# Mutational analysis of a minibinder against a Christensenella HTH cro/C1-type protein

The starting design is a helical minibinder of 80 residues, which the modelling cannot place on its target with any certainty. That target is an HTH cro/C1-type domain-containing protein from Christensenella, and the sequence used may represent one domain of it.

Target sequence: MVMKKFKLLRLKMYDQDITQEDIAQHIANVLNNTCSISHISDLFNGRSSWRMDEAYAVLDLLKVPHSELHKYFPKDGERSCFVQI

Starting binder: QSLEEMLAQARAFVRRVAEKEPGLLEEYRRARAAGDVERMREIFREIWRSELGGEEPSEFIEQLLDFAIRRYLAELAAAQ

Predicted complex (target, then binder):
């Protein structure tokens, strides 16, 4: 069974009805740069690496303390085995 | 396995728990409303006992089950 990267992040977004488009818009607004849907897709699929400023901006949007960064943005997006659920 | 498939499995599991232990999910709701994290974890261990092969559930699994329980209880409330 192949699990998508950043599962905890995706679940948190689902719980709050926040889409990847919302993430892109928030990052663009806060960091005063462009943030395409394509870039966000690359980040969520591990084709590109999250910058720290992007990750913190996402945590702010989700109302998650920055101290929990490692849970939502683990190294390599953490591909855990979840067959046992 | 997609997030939606995992959510469906979690919802089915929660329904089985409700059938076997009718008061346990309501106790979870009350503990959650009170912010009683220790009681919530005790209830999670009780719910999860039959599914663990000696492993502790990951934080993702805990949050997935919390979401599924909240959805189940909200659906019950809406049906009343």
């Amino acid at each position: 069974m192949v699990m998508k990267k950043f599962k905890l992040l995706r679940l948190k977004m689902y719980d709050q009805d926040i889409t990847q488009e919302d993430i892109a818009q928030h990052i663009a607004n806060v960091l005063n740069n462009t943030c395409s849907i394509s870039h966000i897709s690359d980040l969520f699929n591990g084709r590109s690496s999250w910058r720290m400023d992007e990750a913190y901006a996402v945590l702010d949007l989700l109302k998650v303390p920055h101290s929990e960064l490692h849970k939502y943005f683990p190294k390599d997006g953490e591909r855990s085995c979840f067959v046992q659920i | 396995q997609s997030l939606e498939e995992m959510l469906a499995q979690a919802r089915a599991f929660v329904r089985r728990v409700a059938e076997k232990e009718p008061g346990l999910l309501e106790e979870y709701r009350r503990a959650r409303a009170a912010g009683d994290v220790e009681r919530m974890r005790e209830i999670f261990r009780e719910i999860w006992r039959s599914e663990l092969g000696g492993e502790e559930p990951s934080e993702f699994i805990e949050q997935l089950l919390d979401f599924a329980i909240r959805r189940y209880l909200a659906e019950l409330a809406a049906a009343q």

All structures and binding effects come from evaluating computer-modelled interfaces, and none is measured. Each step mutates the parent sequence, meaning the best binder up to that point, and is compared with it. Mutations always refer to the binder, and target residues are identified as such.

## Step 1: L7K and E51R

Together, L7K in helix 1 and E51R in helix 3 are predicted to be deleterious. Both make the binder more positive, one by replacing a hydrophobic side chain and the other by reversing a charge. Neither parent nor variant has a reliable placement, so no contact explains the decline, and the pair is discarded.

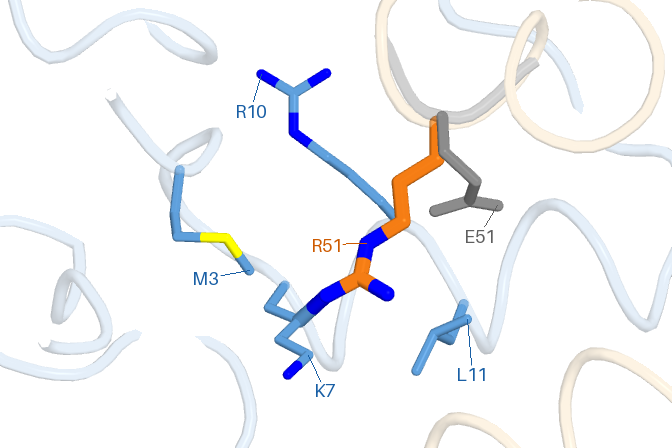
E51R near target M3, K7, R10 and L11, with the old binder overlaid on the new pose; in the close-ups, old side chains are gray, new ones orange and target residues blue. Dashes in these pictures mark polar contacts in a single prediction; a bond that most other predictions lack is treated as absent in the text.

## Step 2: F60E

F60E is predicted to be deleterious. It exchanges an aromatic ring in helix 4 for a carboxylate, which is costly to bury. The loss of hydrophobic surface may matter, but the binding mode remains undefined and cannot confirm this. F60 stays.

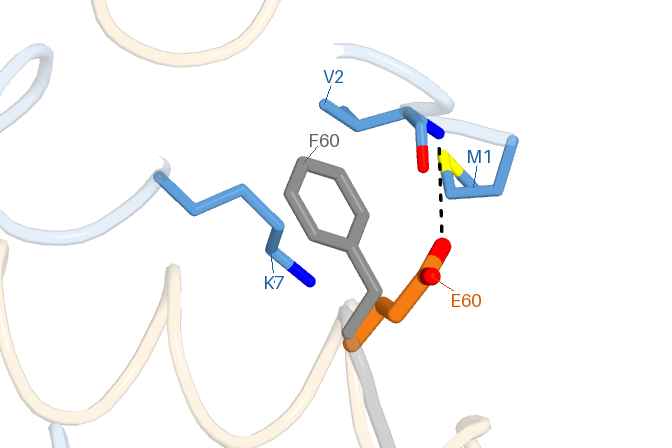
F60E near target M1, V2 and K7, with the old binder overlaid on the new pose.

## Step 3: Q1L, E51P and F60K

A deleterious effect is predicted for Q1L, E51P and F60K in combination. The N-terminal loop gains a leucine, helix 3 receives a proline that could distort it, and position 60 again becomes charged. With no trustworthy interface before or after, their contributions cannot be separated, and none is kept.

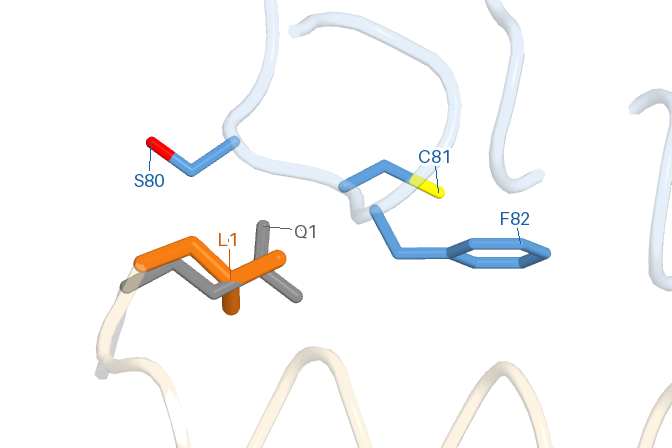
Q1L near target S80, C81 and F82, with the old binder overlaid on the new pose.

## Step 4: M6I, Q63N and R70K

The combination of M6I, Q63N and R70K is predicted to be deleterious. Each preserves the general chemistry of its position while altering shape: helix 1 gains a branched side chain, and helix 4 a shorter amide and a different cation. The complex is still too uncertain to suggest a cause, and the parent sequence is retained.

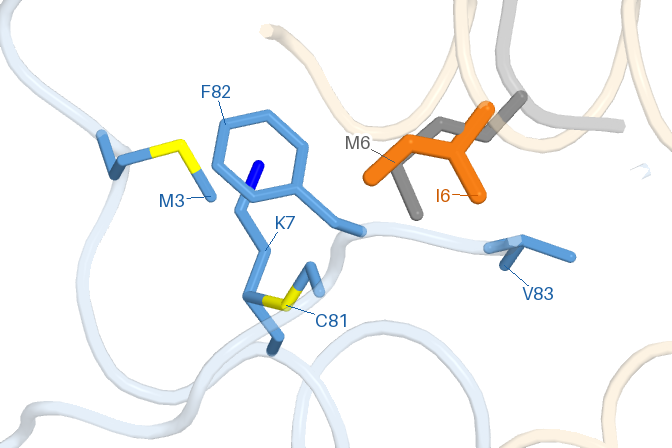
M6I near target M3, K7, C81, F82 and V83.

## Step 5: L7W

On its own, L7W is predicted to be deleterious. Tryptophan offers helix 1 more hydrophobic surface than leucine, but needs more room. It brings no settled orientation on the target, so the reason for the decline is unresolved, and L7 remains.

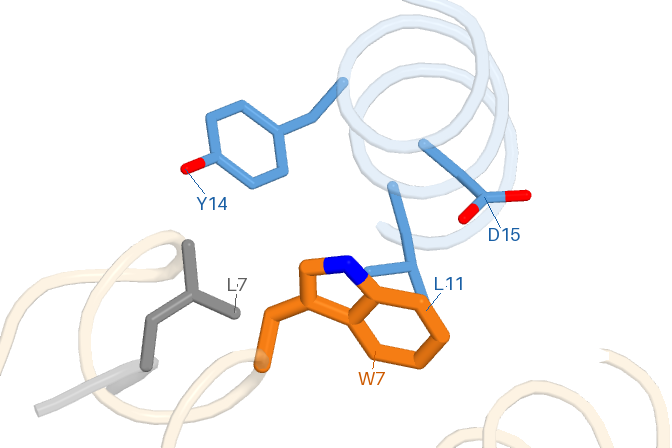
L7W near target L11, Y14 and D15.

## Step 6: E59P

E59P is predicted to be deleterious. It removes a negative charge from helix 4 and constrains the backbone there. Either could be responsible, since neither model yields dependable contacts. The mutation is dropped.

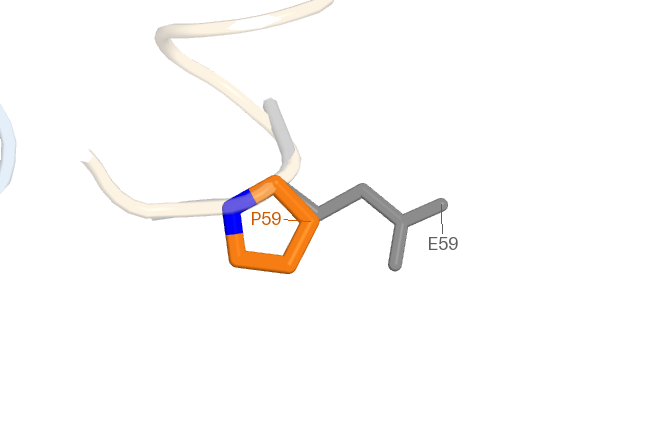
E59P with the old binder overlaid on the new pose, where no target residue lies close enough to be drawn.

## Step 7: E55V

The predicted effect of E55V is neutral. Trading an acidic loop residue for a small hydrophobic one leaves the binder's placement as uncertain as before, and the parent sequence is unchanged.

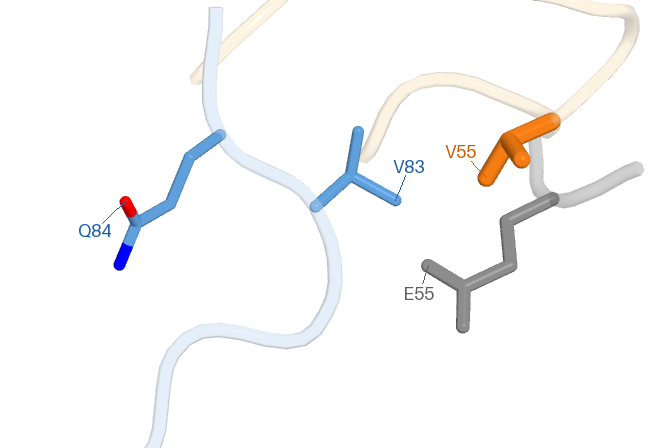
E55V near target V83 and Q84.

## Step 8: M6I

M6I alone is predicted to be neutral and is not adopted. Helix 1 stays hydrophobic at this position, and the binder still lacks a defined site. By inference, the decline in step 4 involves Q63N, R70K or an interplay among the mutations.

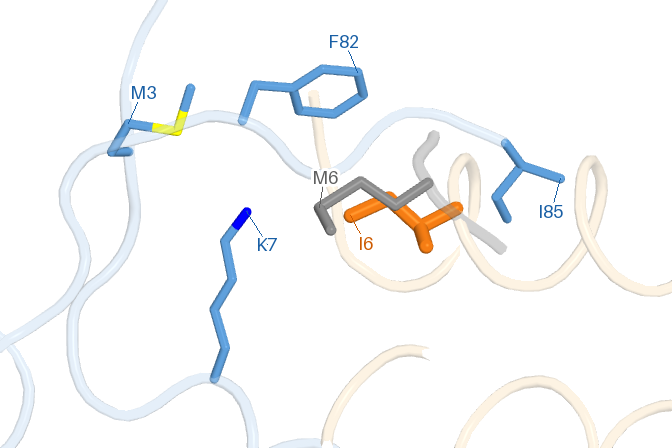
M6I near target M3, K7, F82 and I85.

## Step 9: W48Y and F67M

W48Y with F67M is predicted to be strongly beneficial, and the binder now takes up a well-defined position. M67, in helix 4, rests against L11, Y14 and D15 on a target helix, whereas Y48, in helix 3, only grazes target V83. Flexible methionine may fit that helical surface better than a rigid phenyl ring, although the smaller aromatic at position 48 could also contribute. Neither mutation is isolated, and both enter the parent sequence.

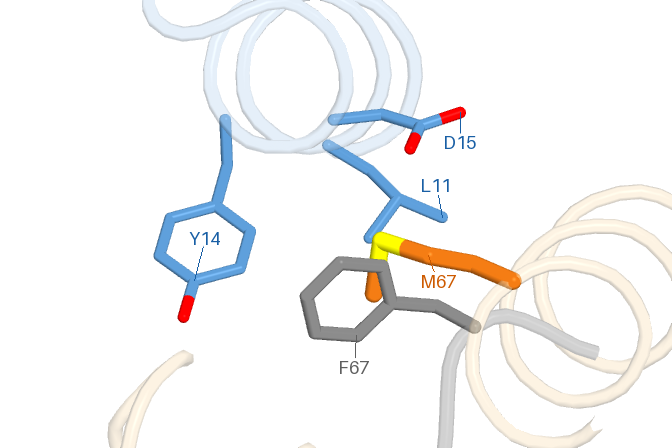
F67M beside target L11, Y14 and D15.

## Step 10: F60W and L64P

F60W and L64P, both in helix 4, are together predicted to be strongly deleterious. In the parent, F60 lies against target K7, L8 and L11, and L64 also meets target L11. The variant has no reliable placement. Tryptophan may crowd this patch, while proline removes the leucine side chain and a backbone hydrogen bond donor within the helix. Both are rejected.

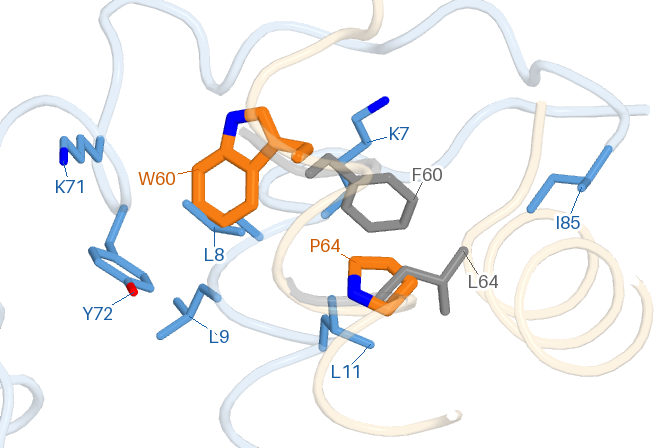
F60W and L64P overlaid on the earlier pose, with target residues including K7, L8, L11 and I85.

## Step 11: L3E and L7Y

A strongly deleterious effect is predicted for L3E with L7Y. In helix 1 of the parent, L3 lightly contacts target R10, L11 and Y14, and L7 leans on target Y14. The variant's orientation becomes uncertain. A charge beside target L11 or a bulky ring against target Y14 could be responsible, and both leucines stay.

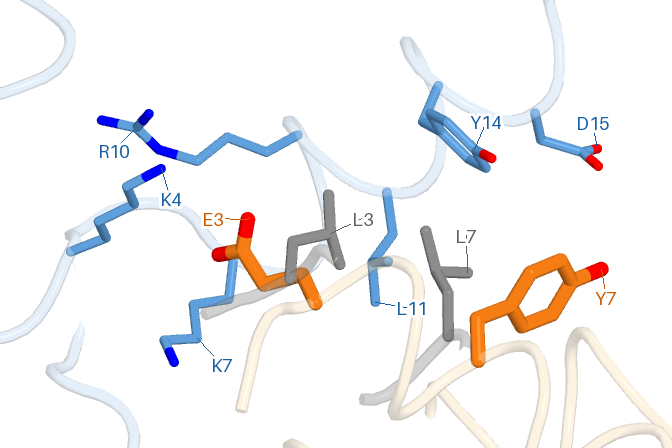
L3E and L7Y with target residues including R10, L11, Y14 and D15.

## Step 12: M6R, Q9M and F60Y

M6R, Q9M and F60Y are jointly predicted to be strongly deleterious. Beforehand, M6 sits against target F82, Q9 brushes target V83 and I85, and F60 covers target K7, L8 and L11. Afterwards, the interface is no longer defined. Adding a charge and a hydroxyl at largely nonpolar contacts is a plausible cause, but no single mutation can be blamed, and none is retained.

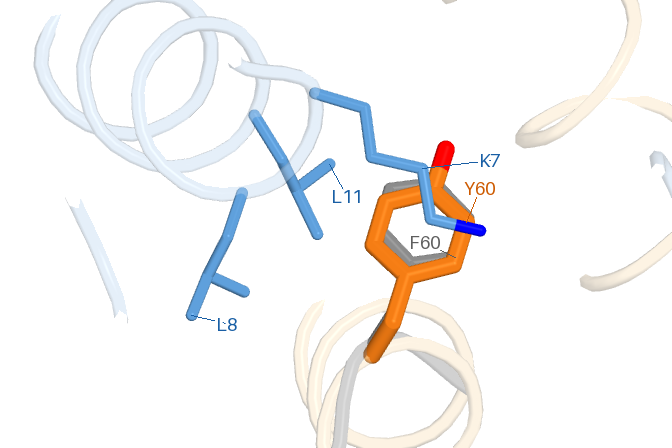
F60Y overlaid on the earlier pose, beside target K7, L8 and L11.

## Step 13: E5D and F60L

The pairing of E5D and F60L is predicted to be strongly deleterious, and the binder loses its clear placement. E5, in helix 1, has no persistent target contact, which makes F60L the likelier cause: leucine may cover target K7, L8 and L11 less fully than phenylalanine. Aspartate could also weaken helix 1, however. The parent sequence stands.

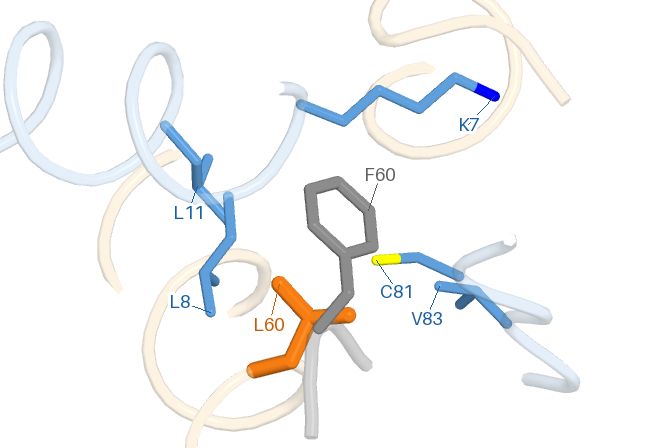
F60L near target K7, L8, L11, C81 and V83.

## Step 14: R16I, Q63Y and R70H

R16I, Q63Y and R70H are predicted to be strongly deleterious as a set. R16, in helix 1, has only marginal contact with target I85. In helix 4, Q63 rests on target L8 and hydrogen bonds to target Y72, while R70 forms a salt bridge with target D15. The variant cannot be placed reliably, perhaps because bulky tyrosine and mostly uncharged histidine reproduce these polar interactions poorly. The set is discarded.

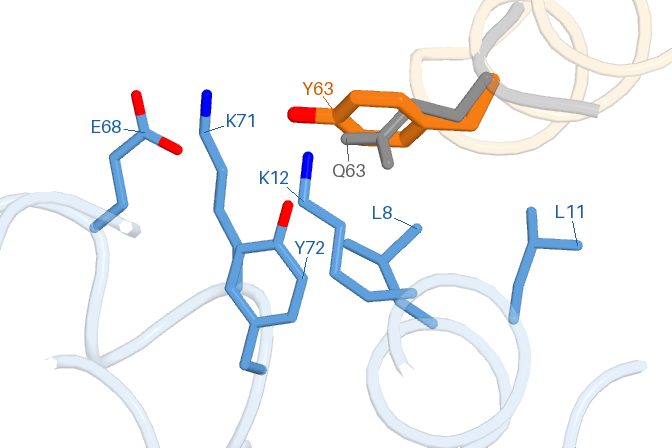
Q63Y overlaid on the earlier pose, with target residues including L8, L11, K71 and Y72.

## Step 15: E4P, L52V and I61V

E4P, L52V and I61V are together predicted to be beneficial. E4 has no lasting contact, whereas P4 sits against target Y14. Proline is often tolerated in a helix's first turn and pairs well with aromatic rings. In helix 3, a glancing contact between L52 and target Q84 gives way to V52 resting on target I85, a loop residue. In helix 4, V61 grazes target V83, where I61 makes no consistent contact.

Elsewhere, binder L64 gains contact with target I85, and binder R71 loses a salt bridge with target D15. The added nonpolar contact may outweigh that loss, though the credit cannot be divided. All three mutations are carried forward.

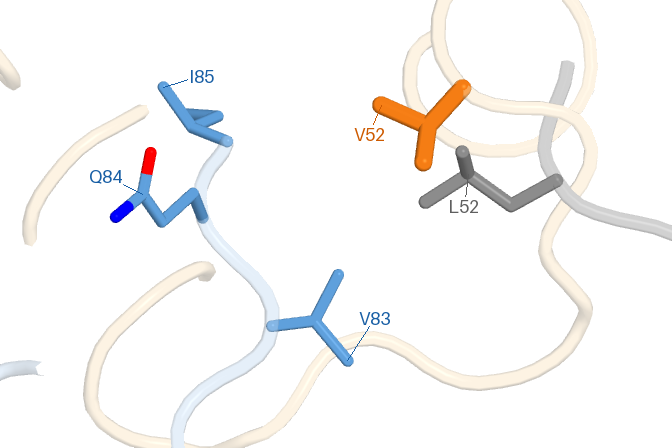
L52V beside target V83, Q84 and I85.

## Step 16: L7E

L7E is predicted to be beneficial and joins the parent sequence. Like leucine, glutamate lies against target Y14, but it also forms a hydrogen bond with that residue. Binder R71 regains its salt bridge with target D15 and hydrogen bonds to the same residue's backbone.

A slender side chain ending in a hydrogen bond acceptor appears to suit the tyrosine. This is compatible with the poorer predictions for lysine, tryptophan and the bulky tyrosine at position 7, although those arise in earlier parents and only tryptophan is tested alone.

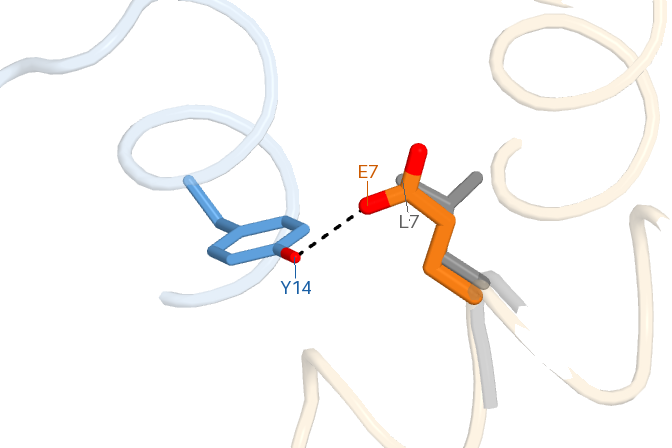
L7E beside target Y14.

## Step 17: R71F

R71F is predicted to be strongly deleterious. In helix 4, arginine engages target D15 through both a salt bridge and a backbone hydrogen bond. A phenyl ring can supply neither, which probably contributes to the variant's uncertain placement. The parent from step 15 manages without that salt bridge, so introducing the ring may carry its own cost. R71 is kept.

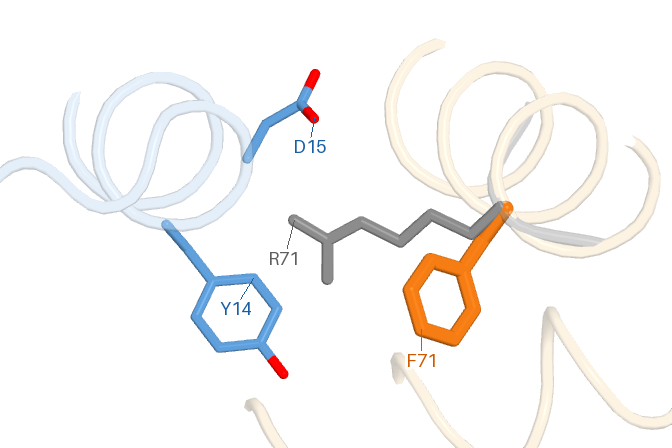
R71F overlaid on the earlier pose, beside target Y14 and D15.

## Step 18: L3E

By itself, L3E is predicted to be strongly deleterious. L3 now nestles among target R10, L11 and Y14, and with glutamate the binding mode becomes undefined. Despite the nearby arginine, this site seems to call for hydrophobic contact rather than an opposing charge. L3E may therefore also account for much of the decline in step 11. Leucine is retained.

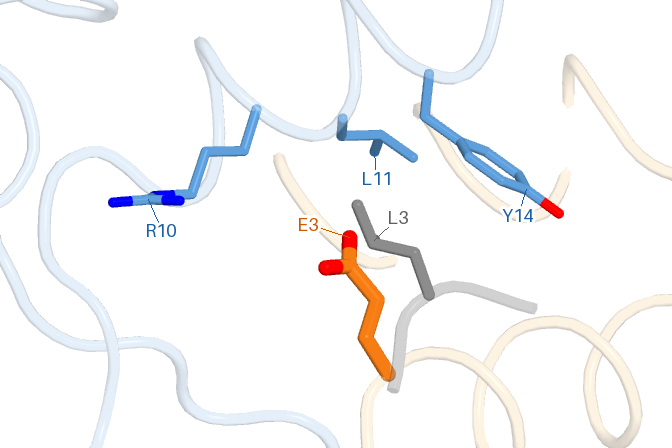
L3E overlaid on the earlier pose, beside target R10, L11 and Y14.

## Step 19: R70H

The prediction for R70H alone is strongly deleterious. Histidine still reaches target D15, but a hydrogen bond replaces arginine's salt bridge. Being shorter and mostly uncharged at neutral pH, it is probably a poor substitute opposite this carboxylate, which may also bear on step 14. R70 remains.

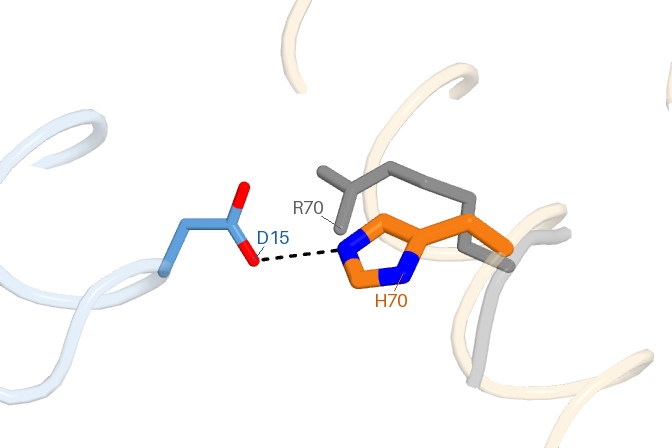
R70H beside target D15.

## The resulting design and what the target favors

The best design is the parent sequence established in step 16, which carries E4P, L7E, W48Y, L52V, I61V and F67M. It has a confidently modelled interface and is predicted to be a large improvement on the start.

Final binder: QSLPEMEAQARAFVRRVAEKEPGLLEEYRRARAAGDVERMREIFREIYRSEVGGEEPSEFVEQLLDMAIRRYLAELAAAQ

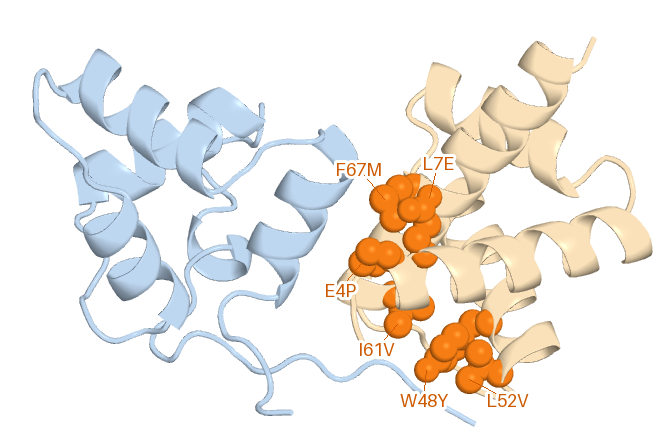
The whole final complex, with the target in pale blue, the binder in pale orange and side chains that differ from the start as orange spheres.

The predictions favor hydrophobic coverage of the target's helical surface around L8, L11 and Y14, supplied by binder helices 1 and 4. L3, F60, L64 and M67 converge on target L11. Leucine is preferred over glutamate at position 3, and every variant replacing F60 fares worse, although most carry other mutations. Methionine at 67, proline at 4 against target Y14 and valine at 52 against target I85 belong to beneficial combinations, without individual evidence for each.

Around this patch, the predictions favor specific polar partners. Target Y14 suits glutamate at position 7, and target D15 suits arginines at 70 and 71, which may also offset the like charge of binder D66 nearby. Binder E59 and Q63 both lie against target L8, with E59 forming a salt bridge to target K71 and Q63 a hydrogen bond to target Y72.

The predictions disfavor acidic residues at positions 3 and 60, large aromatics at 7, replacement of the arginines facing target D15 with histidine or phenylalanine, and proline at the tested positions in helices 3 and 4, though only E59P tests proline alone. Overall, they favor closely fitting nonpolar side chains at the center of the site and matched charges and hydrogen bonds around it.